# Side-chain changes at an antibody interface with a Proteocatella ferredoxin domain

This site on a (2Fe-2S) ferredoxin domain-containing protein from Proteocatella poses a problem of mixed chemistry. Aromatic and aliphatic side chains lie among serines, a histidine and basic residues, so a binder must cover nonpolar surface while accommodating the polar groups beside it. All structures here are predicted, and every effect on binding is a computational judgment drawn from a model's rating of the interface, not a measurement.

Target sequence: MVEVVICVGSSCHMKGSYRVVQTFKEMAQEHGVSDKINIKASFCMKNCVNGISTSVDGQLISGVNISNAPDRFLEFILPKAVSDNS

Starting antibody Fv: VH: QVQLVQSGAEVKKPGASVKVSCKASGYDFYYYAMHWVRQAPGQRLEWMGWILSILDQTKYSQKFQGRVTITRDTSASTAYMELSSLRSEDTAVYYCAGPDTDERSGSALLYWGQGTLVTVSS VL: DIQMTQSPSTLSASVGDRVTITCRASQSVSTDLAWYQQKPGKAPKLLIYDASSLQSGVPSRFSGSGSGTEFTLTISSLQPDDFATYYCQQLLEEPLTFGQGTKVEIK

A model of the two together, with the target as the first chain:
């Protein structure tokens, strides 16, 4: 189970974090990995760097935004979700 | 127009439970969080928790020590807040509230229900 | 939990006065702070978000400033409609705590 946490705090909300939640949820469904991914929202990410604060299995990935969310899913989330099929 | 319409006032005895409903219209209930906030007479606003339907996720303030349960009925665009083991200090107006869905105001609570007075007396 | 402390608790003012209300956080909340106005029997109304941004439809006599641990709400020229209780709320981390309120009274 891949754990994905997305910041929905006020600053990240203004950057479109709820849209990123929608994109990740939709892409998990499209790729047939919804049962391999647990997506959660959180206010306190303690990360003030560029983009929407996002973690994958406890590892922070930076620079997430509405435009690149599909690529971030394909790069950081999908490979882990499919490798859990062993 | 966004409207959050809550169920009517309740009078309860100590030890009982109350379930307050919040029906949303014009609000993107599935995609955006719904918060619950209460206010005892003459007291500050107190955040209780939220639900985010798209993730089937709830979060609760630790103060309520497992007494609060927030649920939803997605087909009815309705959130519910249930508070159990009621005490006299739970007498308050209970609000549902939500952020701006245009992402301009961040997580600040732009939309509010009219409030539901819950009175706990013996 | 982040504690939010407002001062003063009550403020008496006349129409036309400049009013300043302070909100202090027990730890930094960056700019993740909102201000609300509440009148008796009514739900709160959002005035200011992100510490200093004016919500649409709110009169320009309202302004917010600050970051980190200290924030102010200013009403440049108090109007009769502004007699109310004002609350700050931090929106950085759960629980999303409010200040105790500042009641602005006529005098």
């Amino acid at each position: 189970m891949v754990e994905v946490v997305i910041c929905v705090g006020s600053s990240c909300h203004m950057k479109g974090s709820y849209r990123v939640v929608q994109t990740f949820k939709e892409m998990a469904q499209e790729h047939g990995v919804s049962d391999k991914i647990n997506i959660k929202a959180s206010f306190c990410m303690k990360n003030c760097v560029n983009g929407i604060s996002t973690s994958v299995d406890g590892q922070l990935i930076s620079g997430v935004n509405i435009s690149n969310a599909p690529d971030r899913f394909l790069e950081f989330i999908l490979p882990k979700a499919v490798s859990d099929n062993s | 127009q966004v409207q959050l319409v809550q169920s009517g006032a309740e009078v309860k005895k100590p030890g009982a439970s109350v379930k307050v409903s919040c029906k949303a219209s014009g609000y993107d209930f599935y995609y955006y969080a719904m918060h619950w906030v209460r206010q005892a007479p003459g007291q500050r606003l107190e955040w209780m928790g939220w639900i985010l339907s798209i993730l089937d996720q709830t979060k609760y303030s630790q103060k309520f020590q497992g007494r609060v349960t927030i649920t939803r009925d997605t087909s009815a665009s309705t959130a519910y807040m249930e508070l159990s083991s009621l005490r006299s200090e739970d007498t308050a107006v209970y609000y549902c509230a939500g952020p701006d869905t245009d992402e301009r105001s961040g997580s600040a609570l732009l939309y509010w229900g009219q409030g539901t007075l819950v009175t706990v007396s013996s | 939990d982040i504690q939010m402390t407002q001062s003063p608790s009550t403020l008496s003012a006349s129409v036309g006065d400049r009013v300043t209300i302070t909100c202090r956080a027990s730890q930094s909340v960056s700019t993740d702070l909102a201000w609300y106005q509440q009148k008796p029997g009514k739900a709160p109304k959002l005035l200011i978000y992100d510490a200093s941004s004016l919500q649409s439809g709110v009169p320009s006599r309202f302004s917010g400033s600050g970051s980190g641990t200290e924030f102010t709400l200013t009403i440049s020229s108090l109007q009769p409609d502004d007699f109310a209780t004002y609350y700050c709320q931090q929106l950085l981390e759960e629980p999303l705590t409010f200040g105790q309120g500042t009641k602005v009274e006529i005098k």

The prefixes H: and L: mark the antibody's heavy and light chains, and residues without a prefix, such as histidine H13, belong to the target. Numbering is sequential along each chain. Each mutant is made from the running best, initially the starting Fv, and compared with it.

## The helical face around Y18 and Q22

The first mutant, H:I54Y, changes a CDR-H2 isoleucine that rests against Q22 and K25. The change is predicted to weaken binding greatly and is discarded. The tyrosine lies against Y18 and V21 instead, while H:A33 loses contact with Y18 and L:L91 with S10. The ring is probably too large for the isoleucine's place and disturbs the neighboring packing.

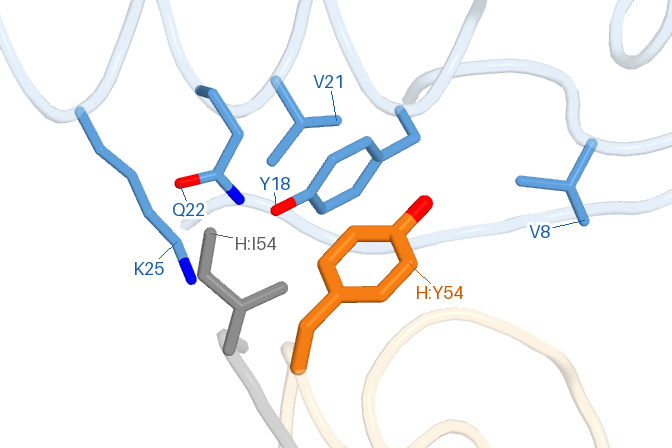
H:I54Y is shown with target V8, Y18, V21, Q22 and K25, with the old side chain gray, the new one orange and target residues blue, as in all close-ups. These views use one predicted model apiece and draw its polar contacts as dashes; the text goes by what most predictions agree on, which may be fewer bonds.

H:Y31F removes the hydroxyl from a CDR-H1 tyrosine that touches Q22. Computed binding is essentially unchanged, and the running best stands. Phenylalanine makes the same contact, which suggests that the hydroxyl contributes little.

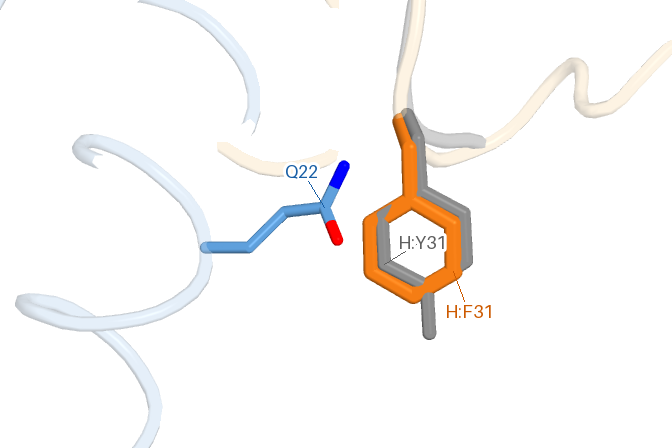
H:Y31F is shown beside target Q22.

The next mutant combines H:Y32V, H:S107A and L:L96I. H:Y32 in CDR-H1 lies against Y18, and L:L96 in CDR-L3 against F43. H:S107 in CDR-H3 touches S10 and F43, and its hydroxyl hydrogen-bonds to the backbone of V8 and S10. The calculation is indifferent to the combination, which is not kept.

All three replacements retain their packing partners, and H:A107 keeps a backbone hydrogen bond to S10, although the hydroxyl's bonds are gone. H:A33 trades packing on Y18 for a backbone hydrogen bond, and H:I54 leaves K25. The serine hydroxyl appears dispensable here, but opposing effects could be canceling.

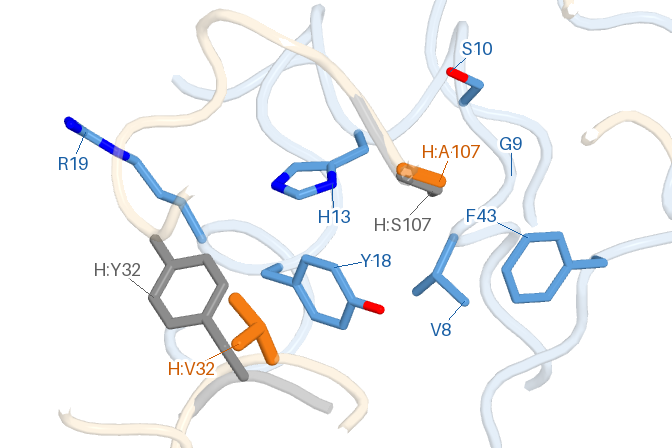
H:S107A and H:Y32V are shown with target residues including V8, S10, Y18 and F43.

H:A33L enlarges a CDR-H1 alanine whose methyl group meets Y18. This change is predicted to strengthen binding, and the mutant becomes the running best. Leucine reaches both Y18 and F43, although L:L91 slips away from S10. A larger aliphatic group likely fills space between the aromatic rings that alanine leaves open.

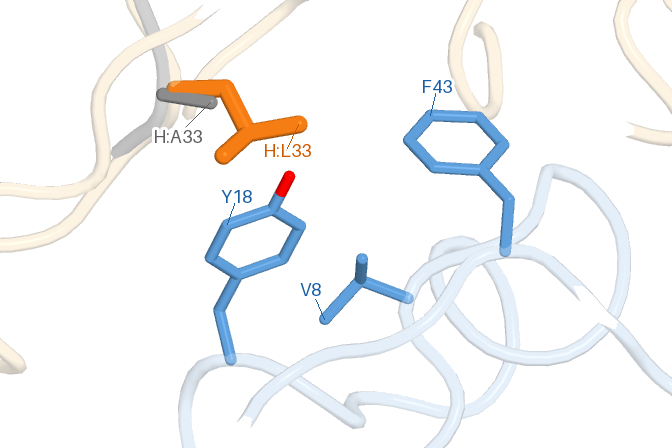
H:A33L is shown with target V8, Y18 and F43.

H:Y31R puts a long, charged side chain in place of the tyrosine against Q22. It is expected neither to help nor to hurt, and is set aside. Arginine keeps the contact and adds a hydrogen bond to Q22. That bond may do little more than replace one with water.

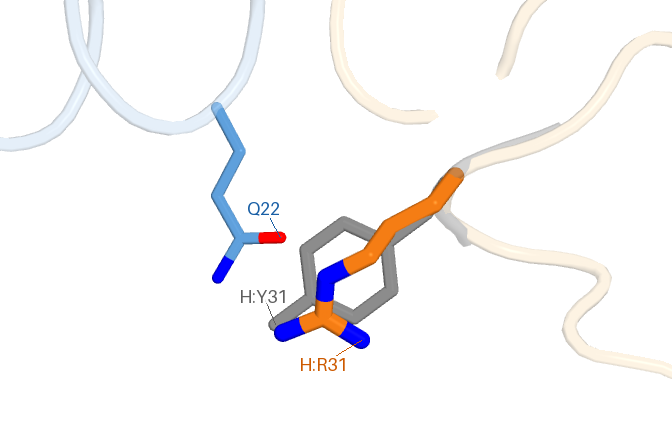
H:Y31R is shown beside target Q22.

## The polar region around S10, H13 and R19

H:E103A truncates a CDR-H3 glutamate that lies against H13 and R19 and forms a salt bridge with the latter. Computed binding holds steady, so the glutamate stays. Alanine touches only H13. The salt bridge seems to offer little net benefit, perhaps because pairing the charges costs hydration and restrains a flexible side chain.

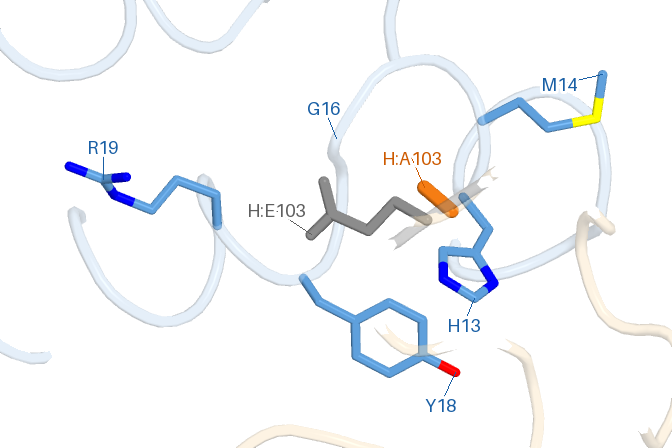
H:E103A is shown with target H13, M14, G16, Y18 and R19.

In CDR-L1, L:D32V replaces an aspartate that only grazes S10 and S11. The calculation shows no real preference, and the change is not adopted. Valine just brushes S10, while H:W50 loses contact with F43 and H:S107 loses its hydrogen bond to V8. The position is probably too peripheral for this change in polarity to matter.

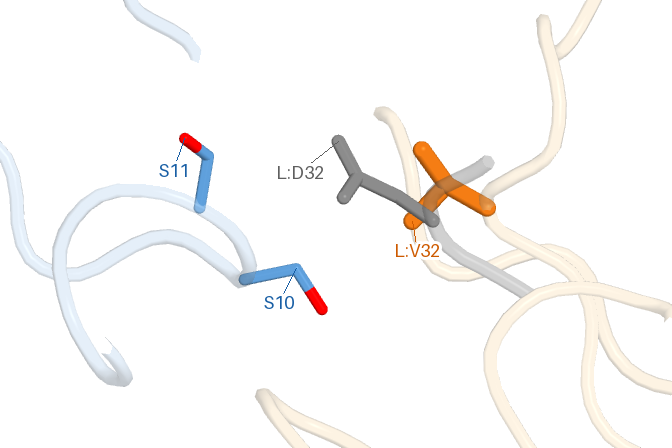
L:D32V is shown with target S10 and S11.

## The aromatic residues Y18 and F43

H:L33K substitutes lysine for the leucine that spans Y18 and F43. The mutant is strongly disfavored by the calculation and is dropped. Lysine touches and hydrogen-bonds to Y18, but neither it nor H:W50 contacts F43. The likely cost is a charge placed in nonpolar surroundings, together with the loss of the leucine's packing, which a hydrogen bond does not repay.

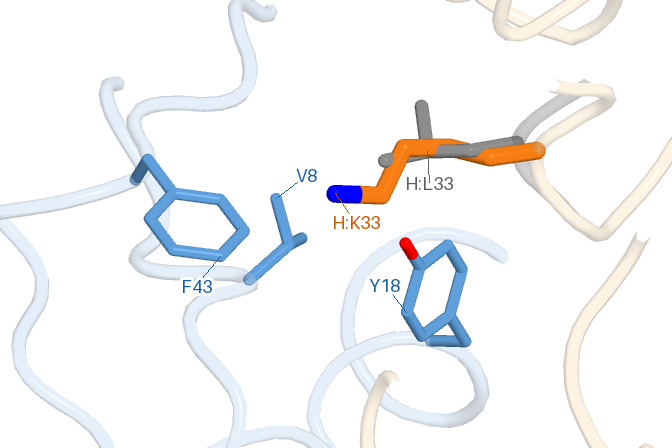
H:L33K is shown with target V8, Y18 and F43.

## The surface from H13 to K25

H:G106S adds a side chain to a CDR-H3 glycine whose backbone hydrogen-bonds to H13. Predicted binding remains about the same, and glycine is retained. Serine only skims S10, H13 and M14, the backbone bond disappears, and H:E103 no longer rests on H13. The contacts do not explain why these losses are tolerated.

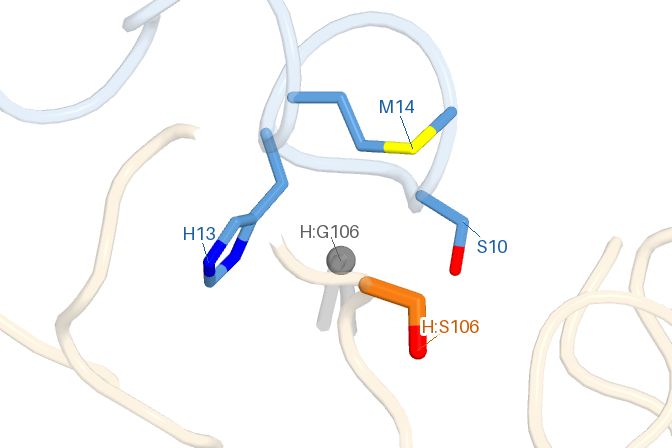
H:G106S is shown with target S10, H13 and M14.

H:Y31M exchanges the ring that contacts Q22 for a flexible thioether. No appreciable effect on binding is predicted, and the running best is unchanged. Methionine spreads over Y18, R19 and Q22, and H:I54 gains contact with V21. As with phenylalanine and arginine, the result suggests a permissive position where extra contact need not add anything.

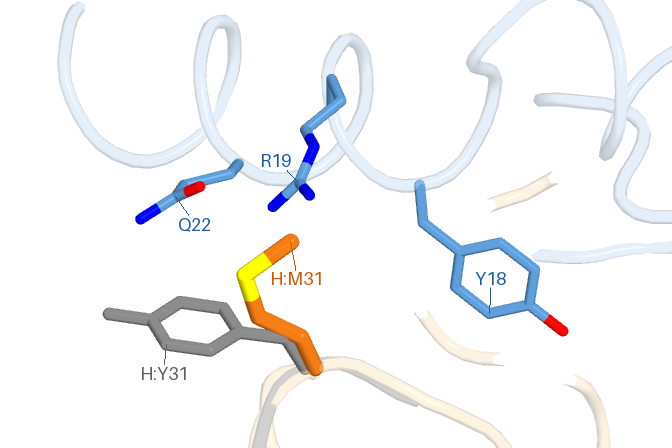
H:Y31M is shown with target Y18, R19 and Q22.

H:Y32D, H:L52T and H:I54V together alter the CDR-H1 tyrosine and CDR-H2 leucine that pack against Y18, and the isoleucine on Q22 and K25. Computed binding goes down sharply, and the mutant is rejected. The model cannot place this antibody reliably, so no new contacts can be described. Shrinking all three side chains and putting polar groups near Y18 plausibly undermines the nonpolar packing, but no single change can be blamed.

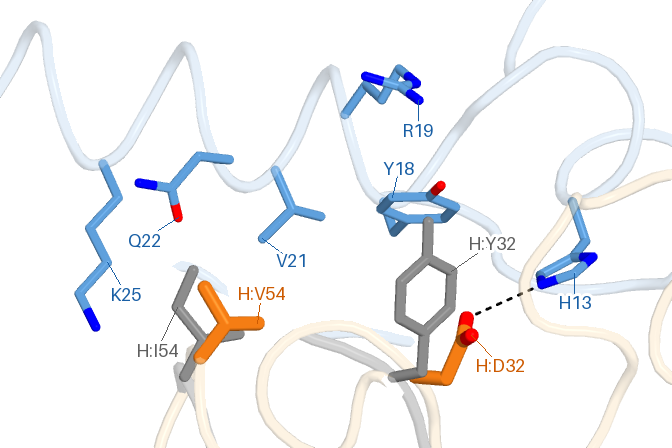
H:I54V and H:Y32D are shown with target residues including Y18, R19, Q22 and K25.

## CDR-H1 and CDR-L3 at Y18, S10 and F43

Another mutant joins H:Y32F with L:L91E and L:L96R. The tyrosine contacts Y18, L:L91 lies at the fringe of S10 and F43, and L:L96 rests on F43. The set is expected to hurt binding and is not carried forward.

Phenylalanine stays on Y18, glutamate hydrogen-bonds to S10, and arginine lies against F43, while H:S107 loses its bonds to the backbone of V8 and S10. Since the H:S107A combination tolerates losing those bonds, the new charges near F43 are a more plausible cause, although the three changes are not separated.

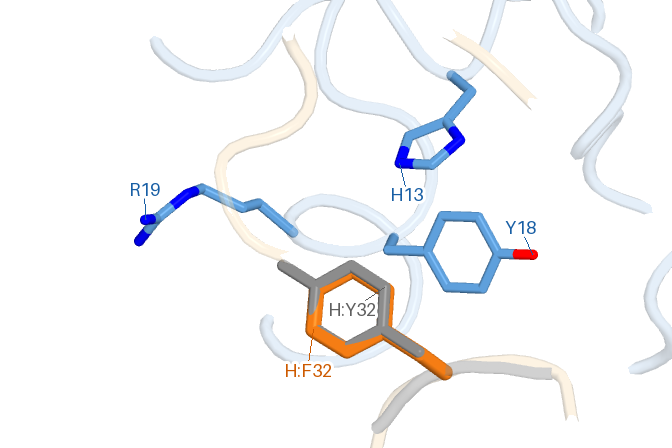
H:Y32F is shown with target H13, Y18 and R19.

## CDR-H3 and CDR-H1 at H13, Y18 and R19

H:E103D removes a methylene from the glutamate that touches H13 and pairs with R19. Computed binding goes up, and this mutant takes over as the running best. Aspartate keeps the salt bridge and the H13 contact, and adds a hydrogen bond to H13. H:Y32 now also reaches H13, and the backbone of H:T101 hydrogen-bonds to R19. Because alanine performs like glutamate, the gain probably comes from the shorter side chain's hydrogen-bond geometry and the fit around it, more than from charge alone.

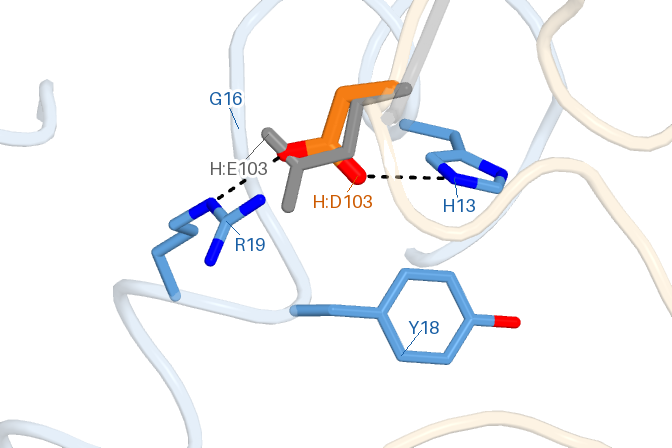
H:E103D is shown with target H13, G16, Y18 and R19.

H:Y32A removes a ring that now packs against H13 and Y18, along with the hydroxyl that bonds to R19. The change is predicted to weaken binding, so tyrosine is kept. Alanine scarcely reaches Y18, H:D103 loses its hold on H13, and H:T101 loses its bond to R19. New hydrogen bonds from H:Y31 to Q22 and from the H:I54 backbone to K25 do not compensate. Valine is tolerated in an earlier combination, so the inference is that this position needs enough bulk to reach Y18, with tyrosine also supporting the arrangement around H:D103.

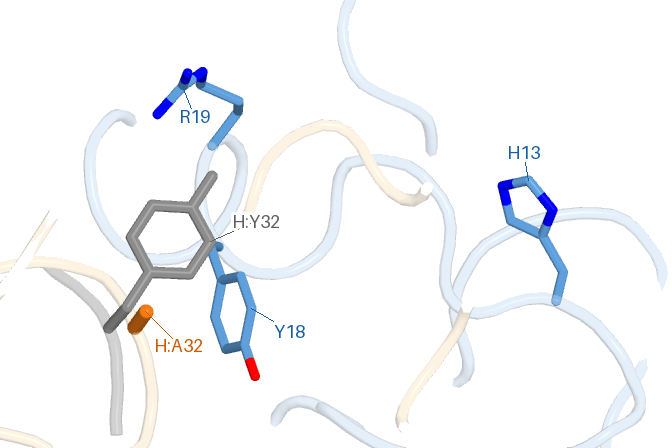
H:Y32A is shown with target H13, Y18 and R19.

H:Y31V, H:L33I and H:L52I introduce β-branched side chains in place of the tyrosine on Q22, the leucine on Y18 and F43, and the CDR-H2 leucine on Y18. The combination is favored by the calculation and becomes the running best.

Valine touches Y18 as well as Q22, and both isoleucines keep the leucines' partners. H:D28 forms a salt bridge with R19 as H:D103 and H:T101 give up their bonds to it. H:L55 gains K25, and H:S107 leaves F43. More rigid side chains may fit Y18 more closely, but the credit belongs to the set.

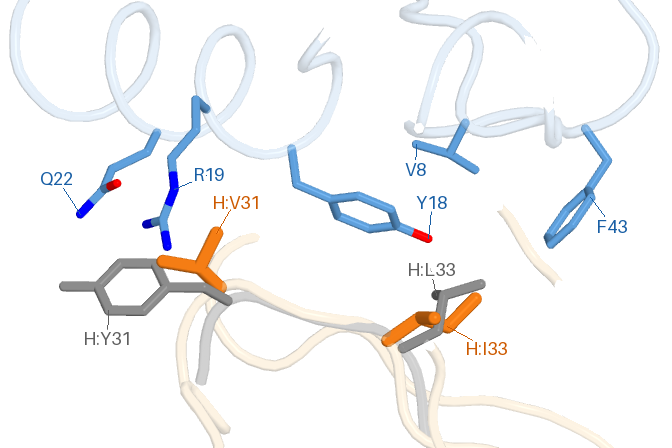
H:L33I and H:Y31V are shown with target V8, Y18, R19, Q22 and F43.

## The complete interface

The best design overall carries H:Y31V, H:A33I, H:L52I and H:E103D relative to the start. It is predicted to bind far better than the starting Fv, and its interface is modelled with confidence.

Final Fv: VH: QVQLVQSGAEVKKPGASVKVSCKASGYDFYVYIMHWVRQAPGQRLEWMGWIISILDQTKYSQKFQGRVTITRDTSASTAYMELSSLRSEDTAVYYCAGPDTDDRSGSALLYWGQGTLVTVSS VL: DIQMTQSPSTLSASVGDRVTITCRASQSVSTDLAWYQQKPGKAPKLLIYDASSLQSGVPSRFSGSGSGTEFTLTISSLQPDDFATYYCQQLLEEPLTFGQGTKVEIK

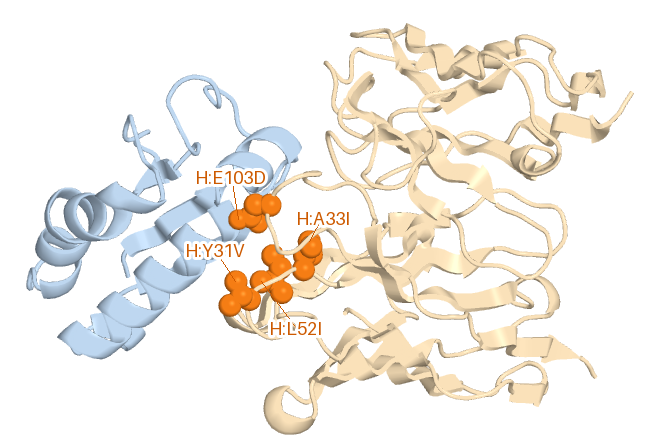
The final complex is shown with the target in pale blue, the antibody in pale orange and side chains that differ from the start as orange spheres.

The predictions favor a nonpolar center on Y18 and F43, with leucine or isoleucine at H:33 reaching both rings. Aliphatic residues at H:52, H:54 and H:55 continue the packing from Y18 toward K25 and I39 to A41, while H:W50 and L:L96 flank F43. Beside H13, the calculation prefers a short, hydrogen-bonding aspartate at H:103 and retention of the tyrosine at H:32. H:31 accepts varied chemistry, L:32 accepts valine as readily as aspartate, and the H:103 salt bridge to R19 appears optional.

The predictions argue against lysine at H:33, a bulky ring at H:54 and trimming H:32 to alanine. Less certainly, because the evidence comes from combined changes, they also discourage small polar residues around Y18 and light-chain charges at L:91 and L:96 near F43.